# Nanobody substitutions against a bacterial DUF5615 domain-containing protein

Target sequence: MKLLADENIDKPIVARLRVDGHIVFYVAEIGPGLPDNKVIELSNKEEALLLTADKDFGELVFRQSLIMQGVILIRLAGLPSGYKAELVSKVIKEHI

Starting nanobody, numbered sequentially along its chain: EVQLVESGGGLVQAGGSLRLSCVASGITSGVDFMAWYRQPPGNERDWVATIFDDSLNYADSVKGRFTVSRDNAKNTLYLQMNSLEPEDTATYYCWDIREQIWGQGTLVTVSS

Folding the sequences together gives this model.
């Protein structure tokens, strides 16, 4: 599936999702510091599901239906990066 | 299959200018979601600039000196580099973000 990973998503998560065969657009590789309105615009234009770890941004996108493909809010602070990547991979497979 | 070929690299003195080209060929959706990256000798690839539709975004280190443009009829992305510094020495790559494809790179050497 197509995913847009916000800049606050750990690089190991992005790497794992690419290994799983997803197309991942990663904001840190495209334009570090892109404002939220540009992230929304990009996600809709590319028809990508948003991944974000920013609670306020994630909730705003969800509540106002700003992204047609939807949003996944990742709240896994404090866990090892490899374990986070495995959990996110599993959740996305189950979402399909 | 999309292929990207960069050209226009070379040796230039500090303060000089170069224009790089990136020609996209094959079955392509255009050059409207592309980036320039550079890899200095012995270092990792660094982001330089991105174009998404009419939006342009530049790394702070190149802002005001480098300009991205495109020619959709030729499927070509350009990087105009002015006021070049020795720190700009690198292999420059274009990246088709939508297709997730990299070009082979073109070497830019800026002498003092």
């Amino acid at each position: 599936m197509k995913l847009l990973a916000d800049e606050n998503i750990d690089k190991p998560i992005v790497a794992r999702l690419r290994v799983d065969g997803h197309i991942v657009f990663y904001v840190a590789e495209i334009g570090p510091g892109l404002p939220d309105n540009k992230v929304i615009e990009l996600s809709n234009k590319e028809e990508a599901l948003l991944l974000t770890a920013d609670k306020d941004f994630g909730e705003l996108v969800f509540r106002q239906s700003l992204i047609m493909q939807g949003v996944i809010l990742i709240r896994l602070a404090g866990l090892p990066s490899g374990y986070k990547a495995e959990l996110v991979s599993k959740v996305i497979k189950e979402h399909i | 299959e999309v292929q990207l070929v960069e050209s226009g690299g070379g040796l230039v003195q500090a303060g000089g200018s170069l224009r790089l080209s990136c020609v996209a060929s094959g079955i392509t959706s255009g050059v409207d979601f592309m980036a320039w990256y550079r890899q200095p000798p012995g270092n990792e690839r660094d982001w330089v600039a991105t174009i998404f539709d009419d939006s342009l975004n530049y790394a702070d280190s190149v802002k005001g000196r480098f300009t991205v443009s495109r020619d959709n009829a030729k499927n070509t992305l350009y990087l105009q580099m002015n006021s070049l510094e020795p720190e700009d020495t690198a292999t420059y790559y274009c990246w088709d973000i939508r297709e997730q494809i990299w070009g082979q790179g073109t070497l830019v050497t800026v002498s003092s």

All structures and binding effects here are computed predictions, not measurements.

## D53Y and N57Y

Problem: In the binder's CDR2, D53 forms a salt bridge with target K45, while N57 grazes target G31 and L34. Indicate whether D53Y with N57Y raises, lowers or preserves predicted binding.

Solution: The pair raises predicted binding and becomes the baseline. Y53 packs against target K45, and Y57 against target L34. Added packing may outweigh the lost salt bridge, though neither substitution is tested alone.

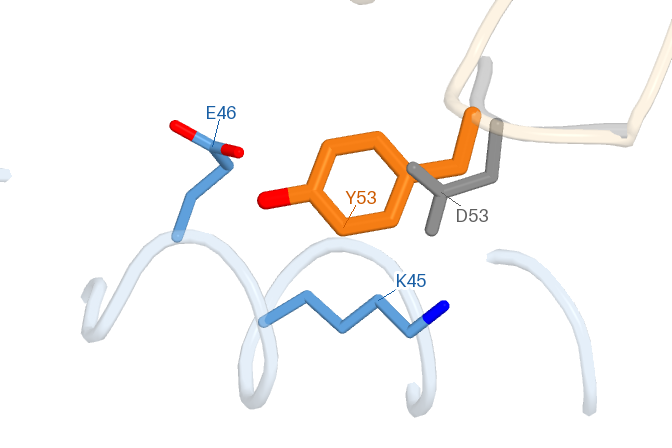
D53Y is shown with the old side chain gray, the new one orange, and target K45 and E46 blue. Only one of the repeated predictions is pictured each time, with dashes for its possible hydrogen bonds; only those that persist from model to model count as bonds in the text.

## F33L

Problem: Binder F33, in CDR1, contacts target F25, I30, L42 and E46. Suppose someone swaps in leucine. Would that be an upgrade?

Solution: Yes, a predicted upgrade, and it carries forward. L33 keeps only target L42 and E46, but binder Y53 gains target L42, and binder F52 trades target K45 and E46 for L34 and K38. The smaller side chain may let CDR2 settle better.

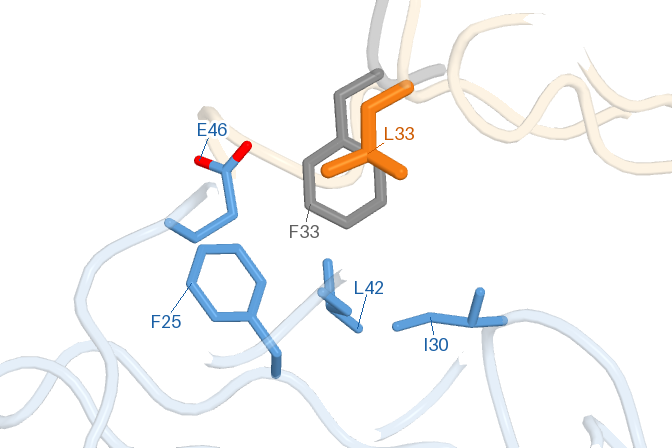
F33L appears with target F25, I30, L42 and E46.

## S55D, Y57D and I97K

Problem: In CDR2, S55 brushes target K38 and Y57 rests on target L34; CDR3's I97 contacts target F25 and I30. Claim: the S55D, Y57D and I97K variant beats the baseline. Agree or disagree?

Solution: Disagree; predicted binding is far worse. D55 pairs with target K38 and K97 hydrogen-bonds to target I30, but D57 has no stable partner. The pose shifts, and framework Y37 and W47 lose hydrogen bonds to the target backbone. Putting charges at two packing positions may be the cost.

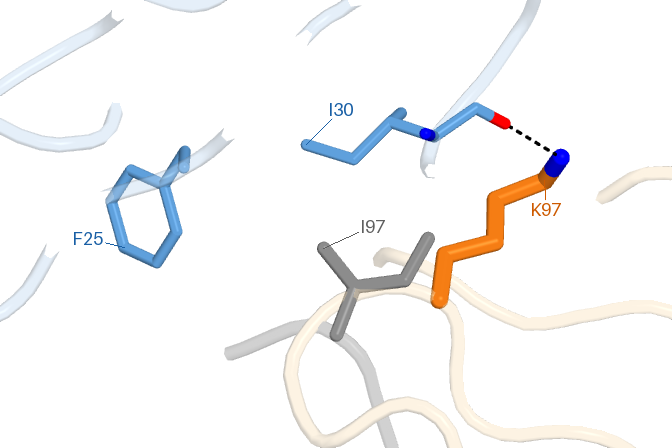
I97K appears with target F25 and I30.

## L33F, S55T and Q100K

Problem: Binder L33 contacts target L42 and E46, S55 grazes target K38, and CDR3's Q100 hydrogen-bonds to target V24's backbone. Evaluate L33F, S55T and Q100K together against the baseline.

Solution: The variant is predicted to underperform badly. F33 regains target F25 and I30, and T55 hydrogen-bonds to target K38, but K100 loses its bond and sits near target R18. Charge repulsion probably compounds the reversal of F33L, as binder Y53 loses target L42.

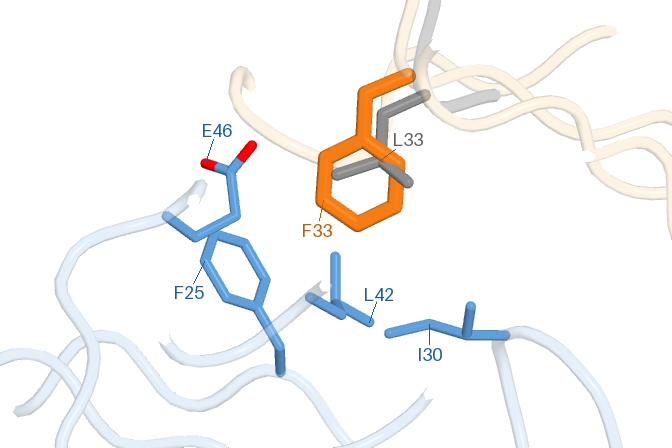
L33F appears with target F25, I30, L42 and E46.

## F52L, S55D and Y57I

Problem: In CDR2, F52 contacts target L34, K38 and L42, S55 brushes that K38, and Y57 lies against that L34. Would the F52L, S55D and Y57I variant outcompete the baseline?

Solution: Yes, it is predicted to, and it becomes the new baseline. L52 keeps both target leucines, while I57 only skims target L34. D55 forms a salt bridge with target K38, despite the target's nearby E41. That bridge may help, but S55D also appeared in a losing combination and cannot take sole credit.

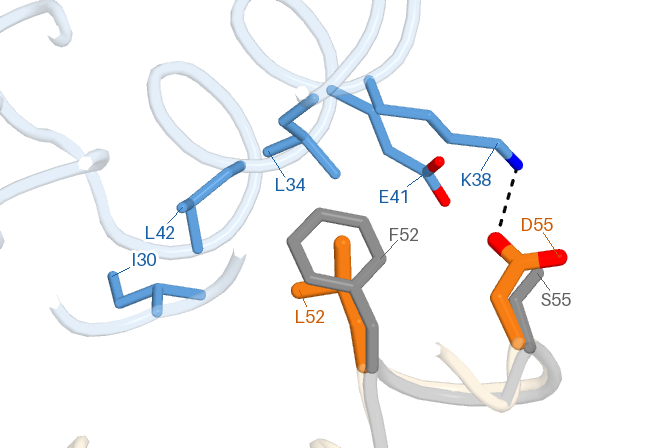
F52L and S55D appear with target L34, K38, E41 and L42.

## T50N

Problem: CDR2's T50 packs against target I30 and hydrogen-bonds to its backbone. Is T50N expected to keep, gain or lose binding?

Solution: It is expected to lose a great deal. N50 keeps the hydrogen bond but not the packing, and binder L52 loses target L42. Threonine's methyl group probably supplies a nonpolar fit that asparagine cannot.

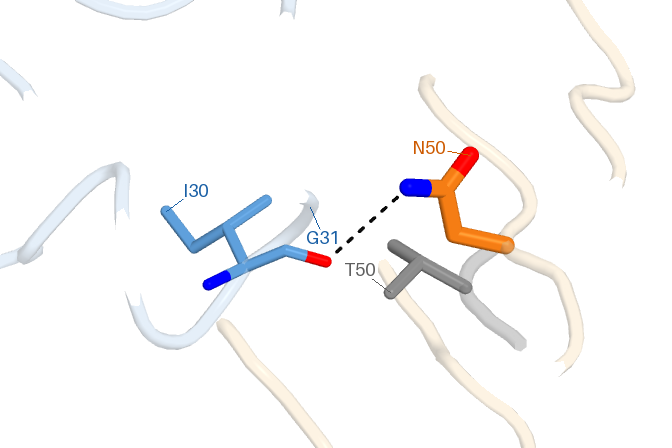
T50N appears with target I30 and G31.

## Q100K

Problem: Binder Q100 now touches target I23 besides bonding to target V24's backbone. Indicate whether Q100K alone raises, lowers or preserves binding.

Solution: It lowers predicted binding. K100 retains the hydrogen bond but gives up target I23 and lies near target R18, which suggests repulsion between positive charges.

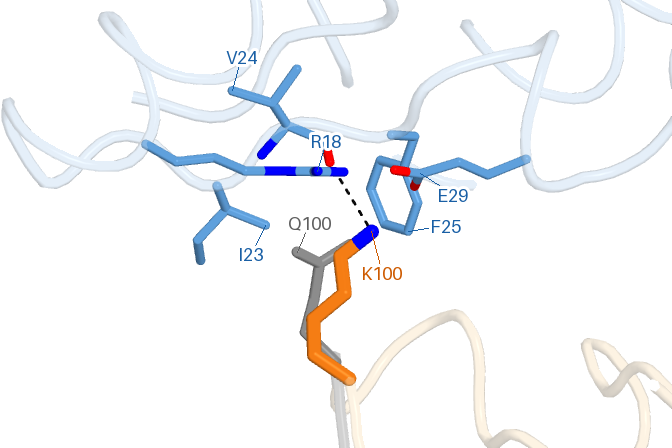
Q100K appears with target R18, I23 and V24.

## Y53E

Problem: Binder Y53 now lies across target E41, L42 and K45 and hydrogen-bonds to target E46. Would swapping in glutamate be an upgrade?

Solution: No, a large predicted downgrade. E53 forms a salt bridge with target K45 but loses the other three partners. One exposed charge pair apparently cannot replace the ring's broad coverage of this helix.

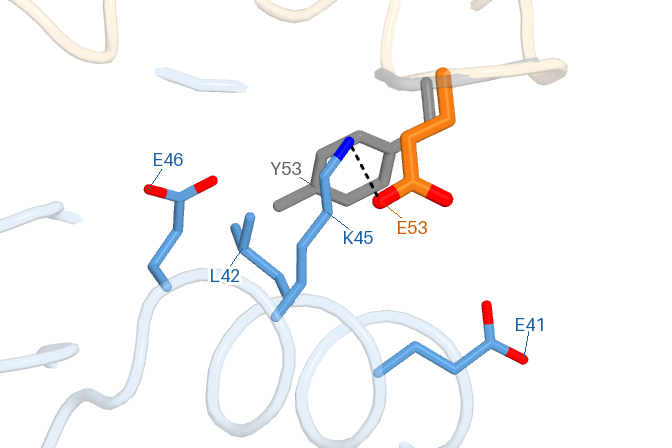
Y53E appears with target E41, L42, K45 and E46.

## Y53F, D55F and W95F

Problem: Binder Y53 bonds to target E46, D55 pairs with target K38, and CDR3's W95 rests on target E29. Claim: Y53F, D55F and W95F together improve on the baseline. Agree or disagree?

Solution: Disagree; modelled binding is much weaker. F53 keeps its packing without the hydrogen bond, F55 contacts target L34, P35 and K38 without a salt bridge, and F95 makes no lasting contact. Any of these losses could matter.

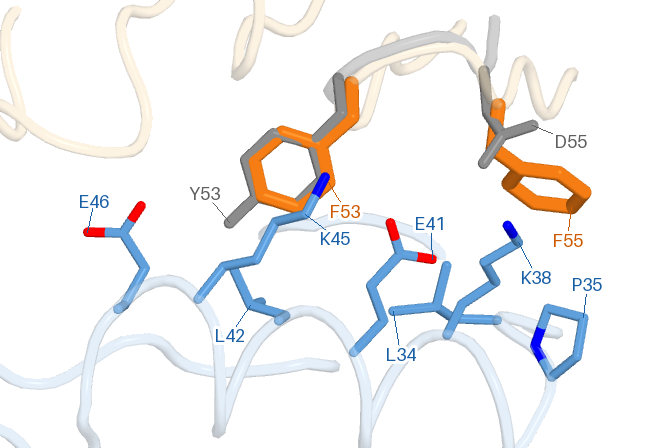
Y53F and D55F appear with target L34, K38, L42, K45 and E46.

## Y53R and I57V

Problem: Binder Y53 spans target E41, L42, K45 and E46, while I57 grazes target L34. Evaluate Y53R with I57V against the baseline.

Solution: The variant is predicted to fall far short. R53 packs only against target K45, a like charge, and V57 remains peripheral. Lost coverage and repulsion at position 53 seem the likelier cause.

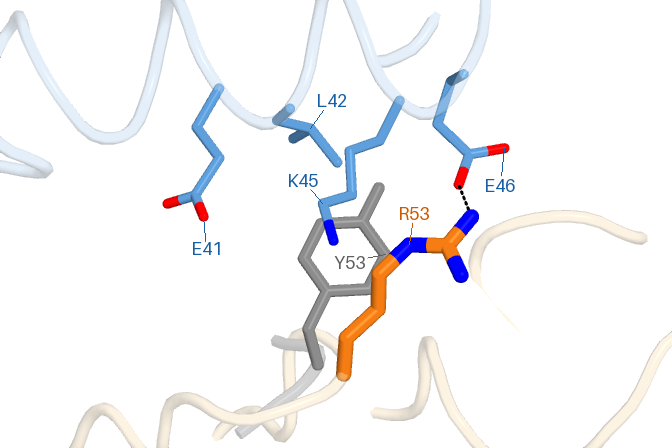
Y53R appears with target E41, L42, K45 and E46.

## T50F, I97M and Q100M

Problem: Binder T50 contacts target I30, I97 meets target F25 and I30, and Q100 meets target I23 and V24. Would the T50F, I97M and Q100M variant outcompete the baseline?

Solution: No, it is predicted to lose heavily. No reliable binding arrangement emerges, so contacts cannot explain the result.

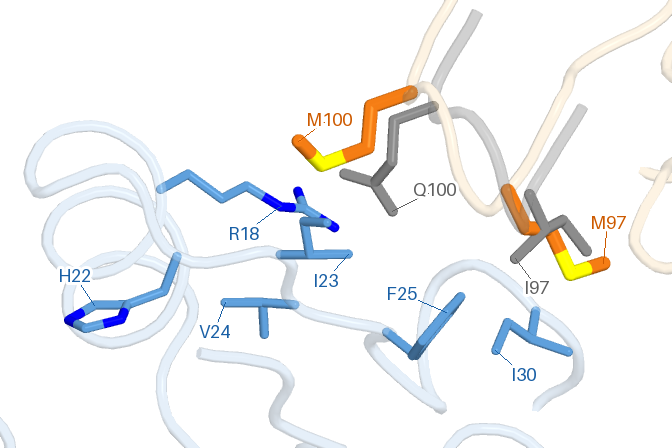
Q100M and I97M appear with target I23, V24, F25 and I30.

## Y53L, I57L and R98F

Problem: Binder Y53 covers the helix around target L42, I57 skims target L34, and CDR3's R98 forms a salt bridge with target E46. Should Y53L, I57L and R98F together keep, gain or lose binding?

Solution: A large loss is expected. The pose is too uncertain to interpret, though both polar links to target E46 are chemically ruled out.

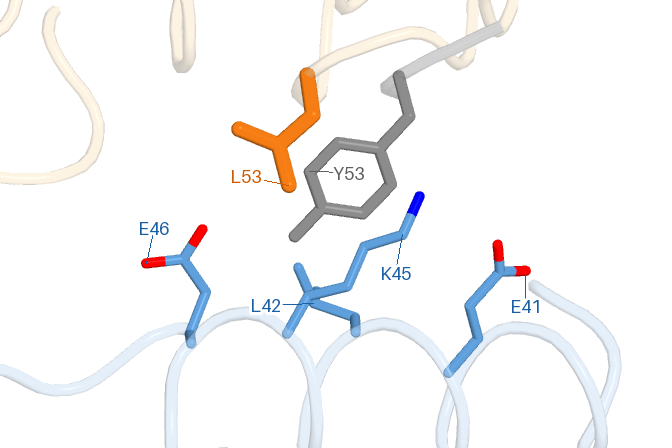
Y53L appears with target E41, L42, K45 and E46.

## Y53F, I97L and R98L

Problem: Binder Y53 and R98 both engage target E46, while I97 sits on target F25 and I30. Indicate whether combining Y53F, I97L and R98L raises, lowers or preserves binding.

Solution: It sharply lowers predicted binding. Removing the hydroxyl and charge that serve target E46 may contribute, but there is no dependable pose to check.

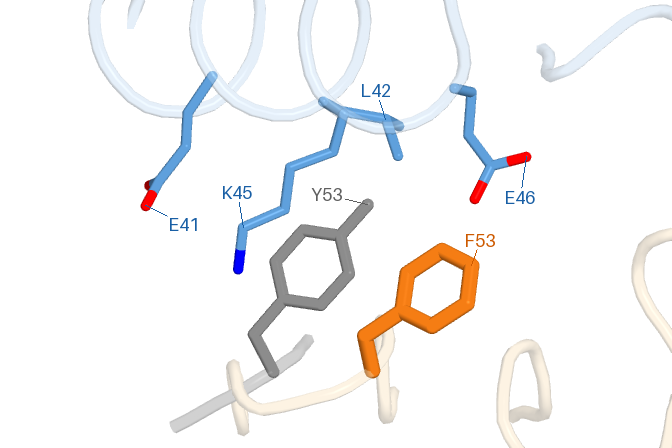
Y53F appears with target E41, L42, K45 and E46.

## D55Y, R98Y and Q100V

Problem: Binder D55 and R98 pair with target K38 and E46 respectively, and Q100 bonds to target V24. Suppose someone introduces D55Y, R98Y and Q100V. Is that an upgrade?

Solution: No, a steep predicted downgrade. Y55 meets target L34 and K38, Y98 meets target K2, I23 and F25, and V100 meets target R18. This packing seemingly cannot repay two salt bridges and a hydrogen bond.

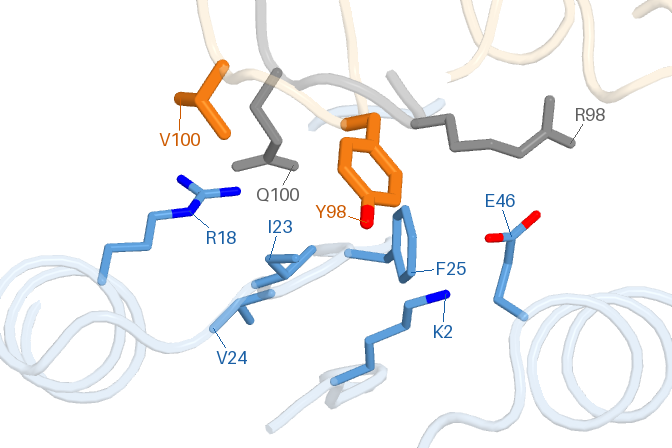
R98Y and Q100V appear with target K2, R18, I23, V24, F25 and E46.

## L33A, Y53G and D55E

Problem: Binder L33 and Y53 share target L42 and E46, while D55 pairs with target K38. Claim: the L33A, Y53G and D55E variant surpasses the baseline. Agree or disagree?

Solution: Disagree; it is predicted to bind worse. A33 and G53 hardly reach the target. In a shifted pose, E55 pairs with target K45 and packs against target L42, perhaps partly filling in for the tyrosine.

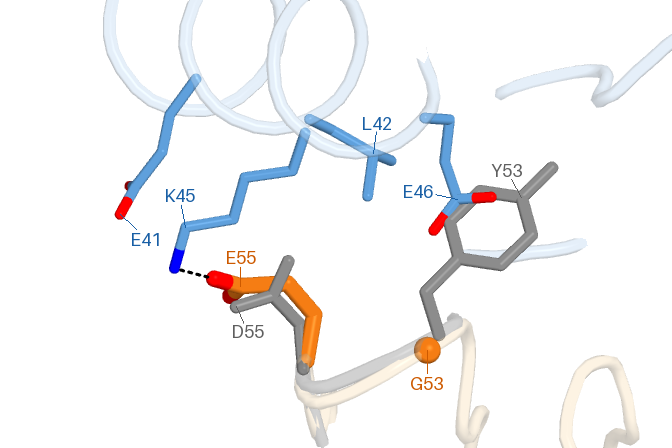
D55E and Y53G appear with target E41, L42, K45 and E46, with the old binder overlaid on the new pose.

## Y53D

Problem: Binder Y53 engages target E41, L42, K45 and E46. Evaluate Y53D, a return to the starting residue.

Solution: It is predicted to trail the baseline widely. D53 restores the salt bridge with target K45 but drops the other partners, and binder L52 loses target L34 and L42. Tyrosine may therefore support its neighbor's packing too.

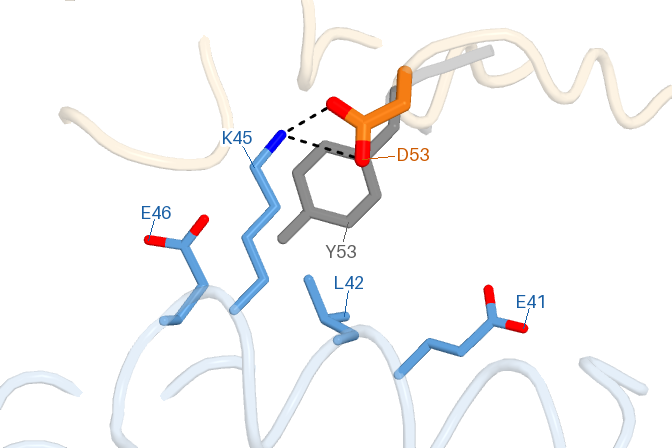
Y53D appears with target E41, L42, K45 and E46.

## L33T

Problem: Binder L33 nestles against target L42 and E46. Would L33T outcompete the baseline?

Solution: No, it is expected to lose by a wide margin. T33 touches target F25 instead, and binder Y53 loses target E41 and L42. Threonine is probably too short and polar to maintain this cluster.

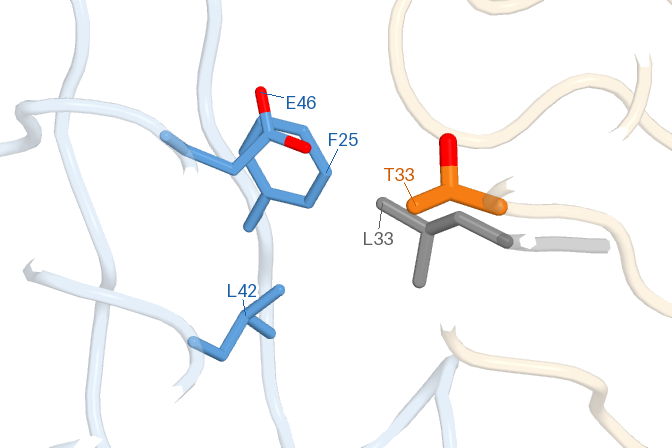
L33T appears with target F25, L42 and E46.

## R98K

Problem: Binder R98 both packs against target E46 and forms a salt bridge with it. Is R98K expected to keep, gain or lose binding?

Solution: A major loss is predicted. K98 keeps the bridge without the packing, and binder Y53 loses target E41 and L42. Arginine's broad, flat tip seems to matter beyond its charge.

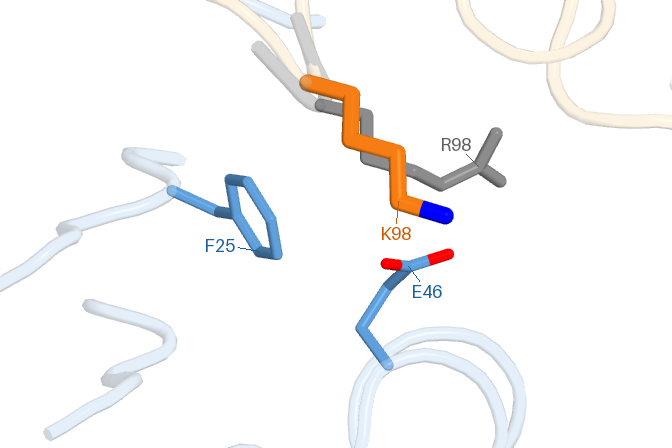
R98K appears with target F25 and E46.

## What the predictions favor

The best design carries F33L, F52L, D53Y, S55D and N57I. It is predicted to bind far better than the start, through a confidently modelled interface.

Final sequence: EVQLVESGGGLVQAGGSLRLSCVASGITSGVDLMAWYRQPPGNERDWVATILYDDLIYADSVKGRFTVSRDNAKNTLYLQMNSLEPEDTATYYCWDIREQIWGQGTLVTVSS

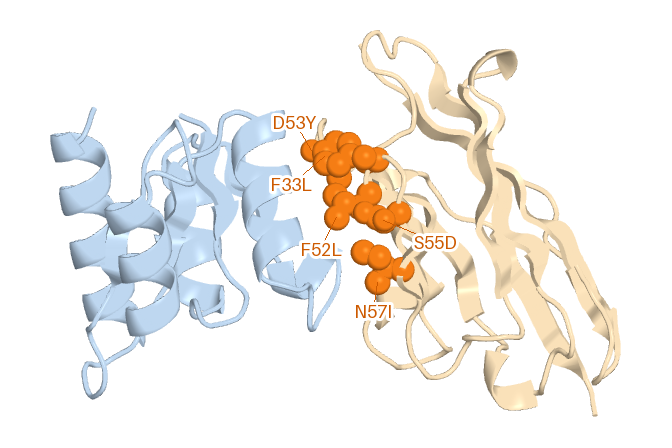
The final complex shows the target pale blue and the binder pale orange, with substituted side chains as orange spheres.

The predictions favor close coverage of the target helix from K38 to E46. On the binder, that means leucine at 33, tyrosine at 53 and arginine at 98, the last two combining packing with polar bonds to target E46. Binder L52, D55 and I57 are favored as a set, with the leucine on target L34 and L42 and the aspartate at target K38.

Elsewhere, the models favor small, branched T50 against target I30 and neutral Q100 at target V24. Binder Y37, W47, W95 and I97 complete the interface around target F25 and E29 through P32, though none is tested alone.

The predictions argue against a charge at binder position 53, lysine near target R18, and substitutions that keep a polar bond while giving up the packing around it.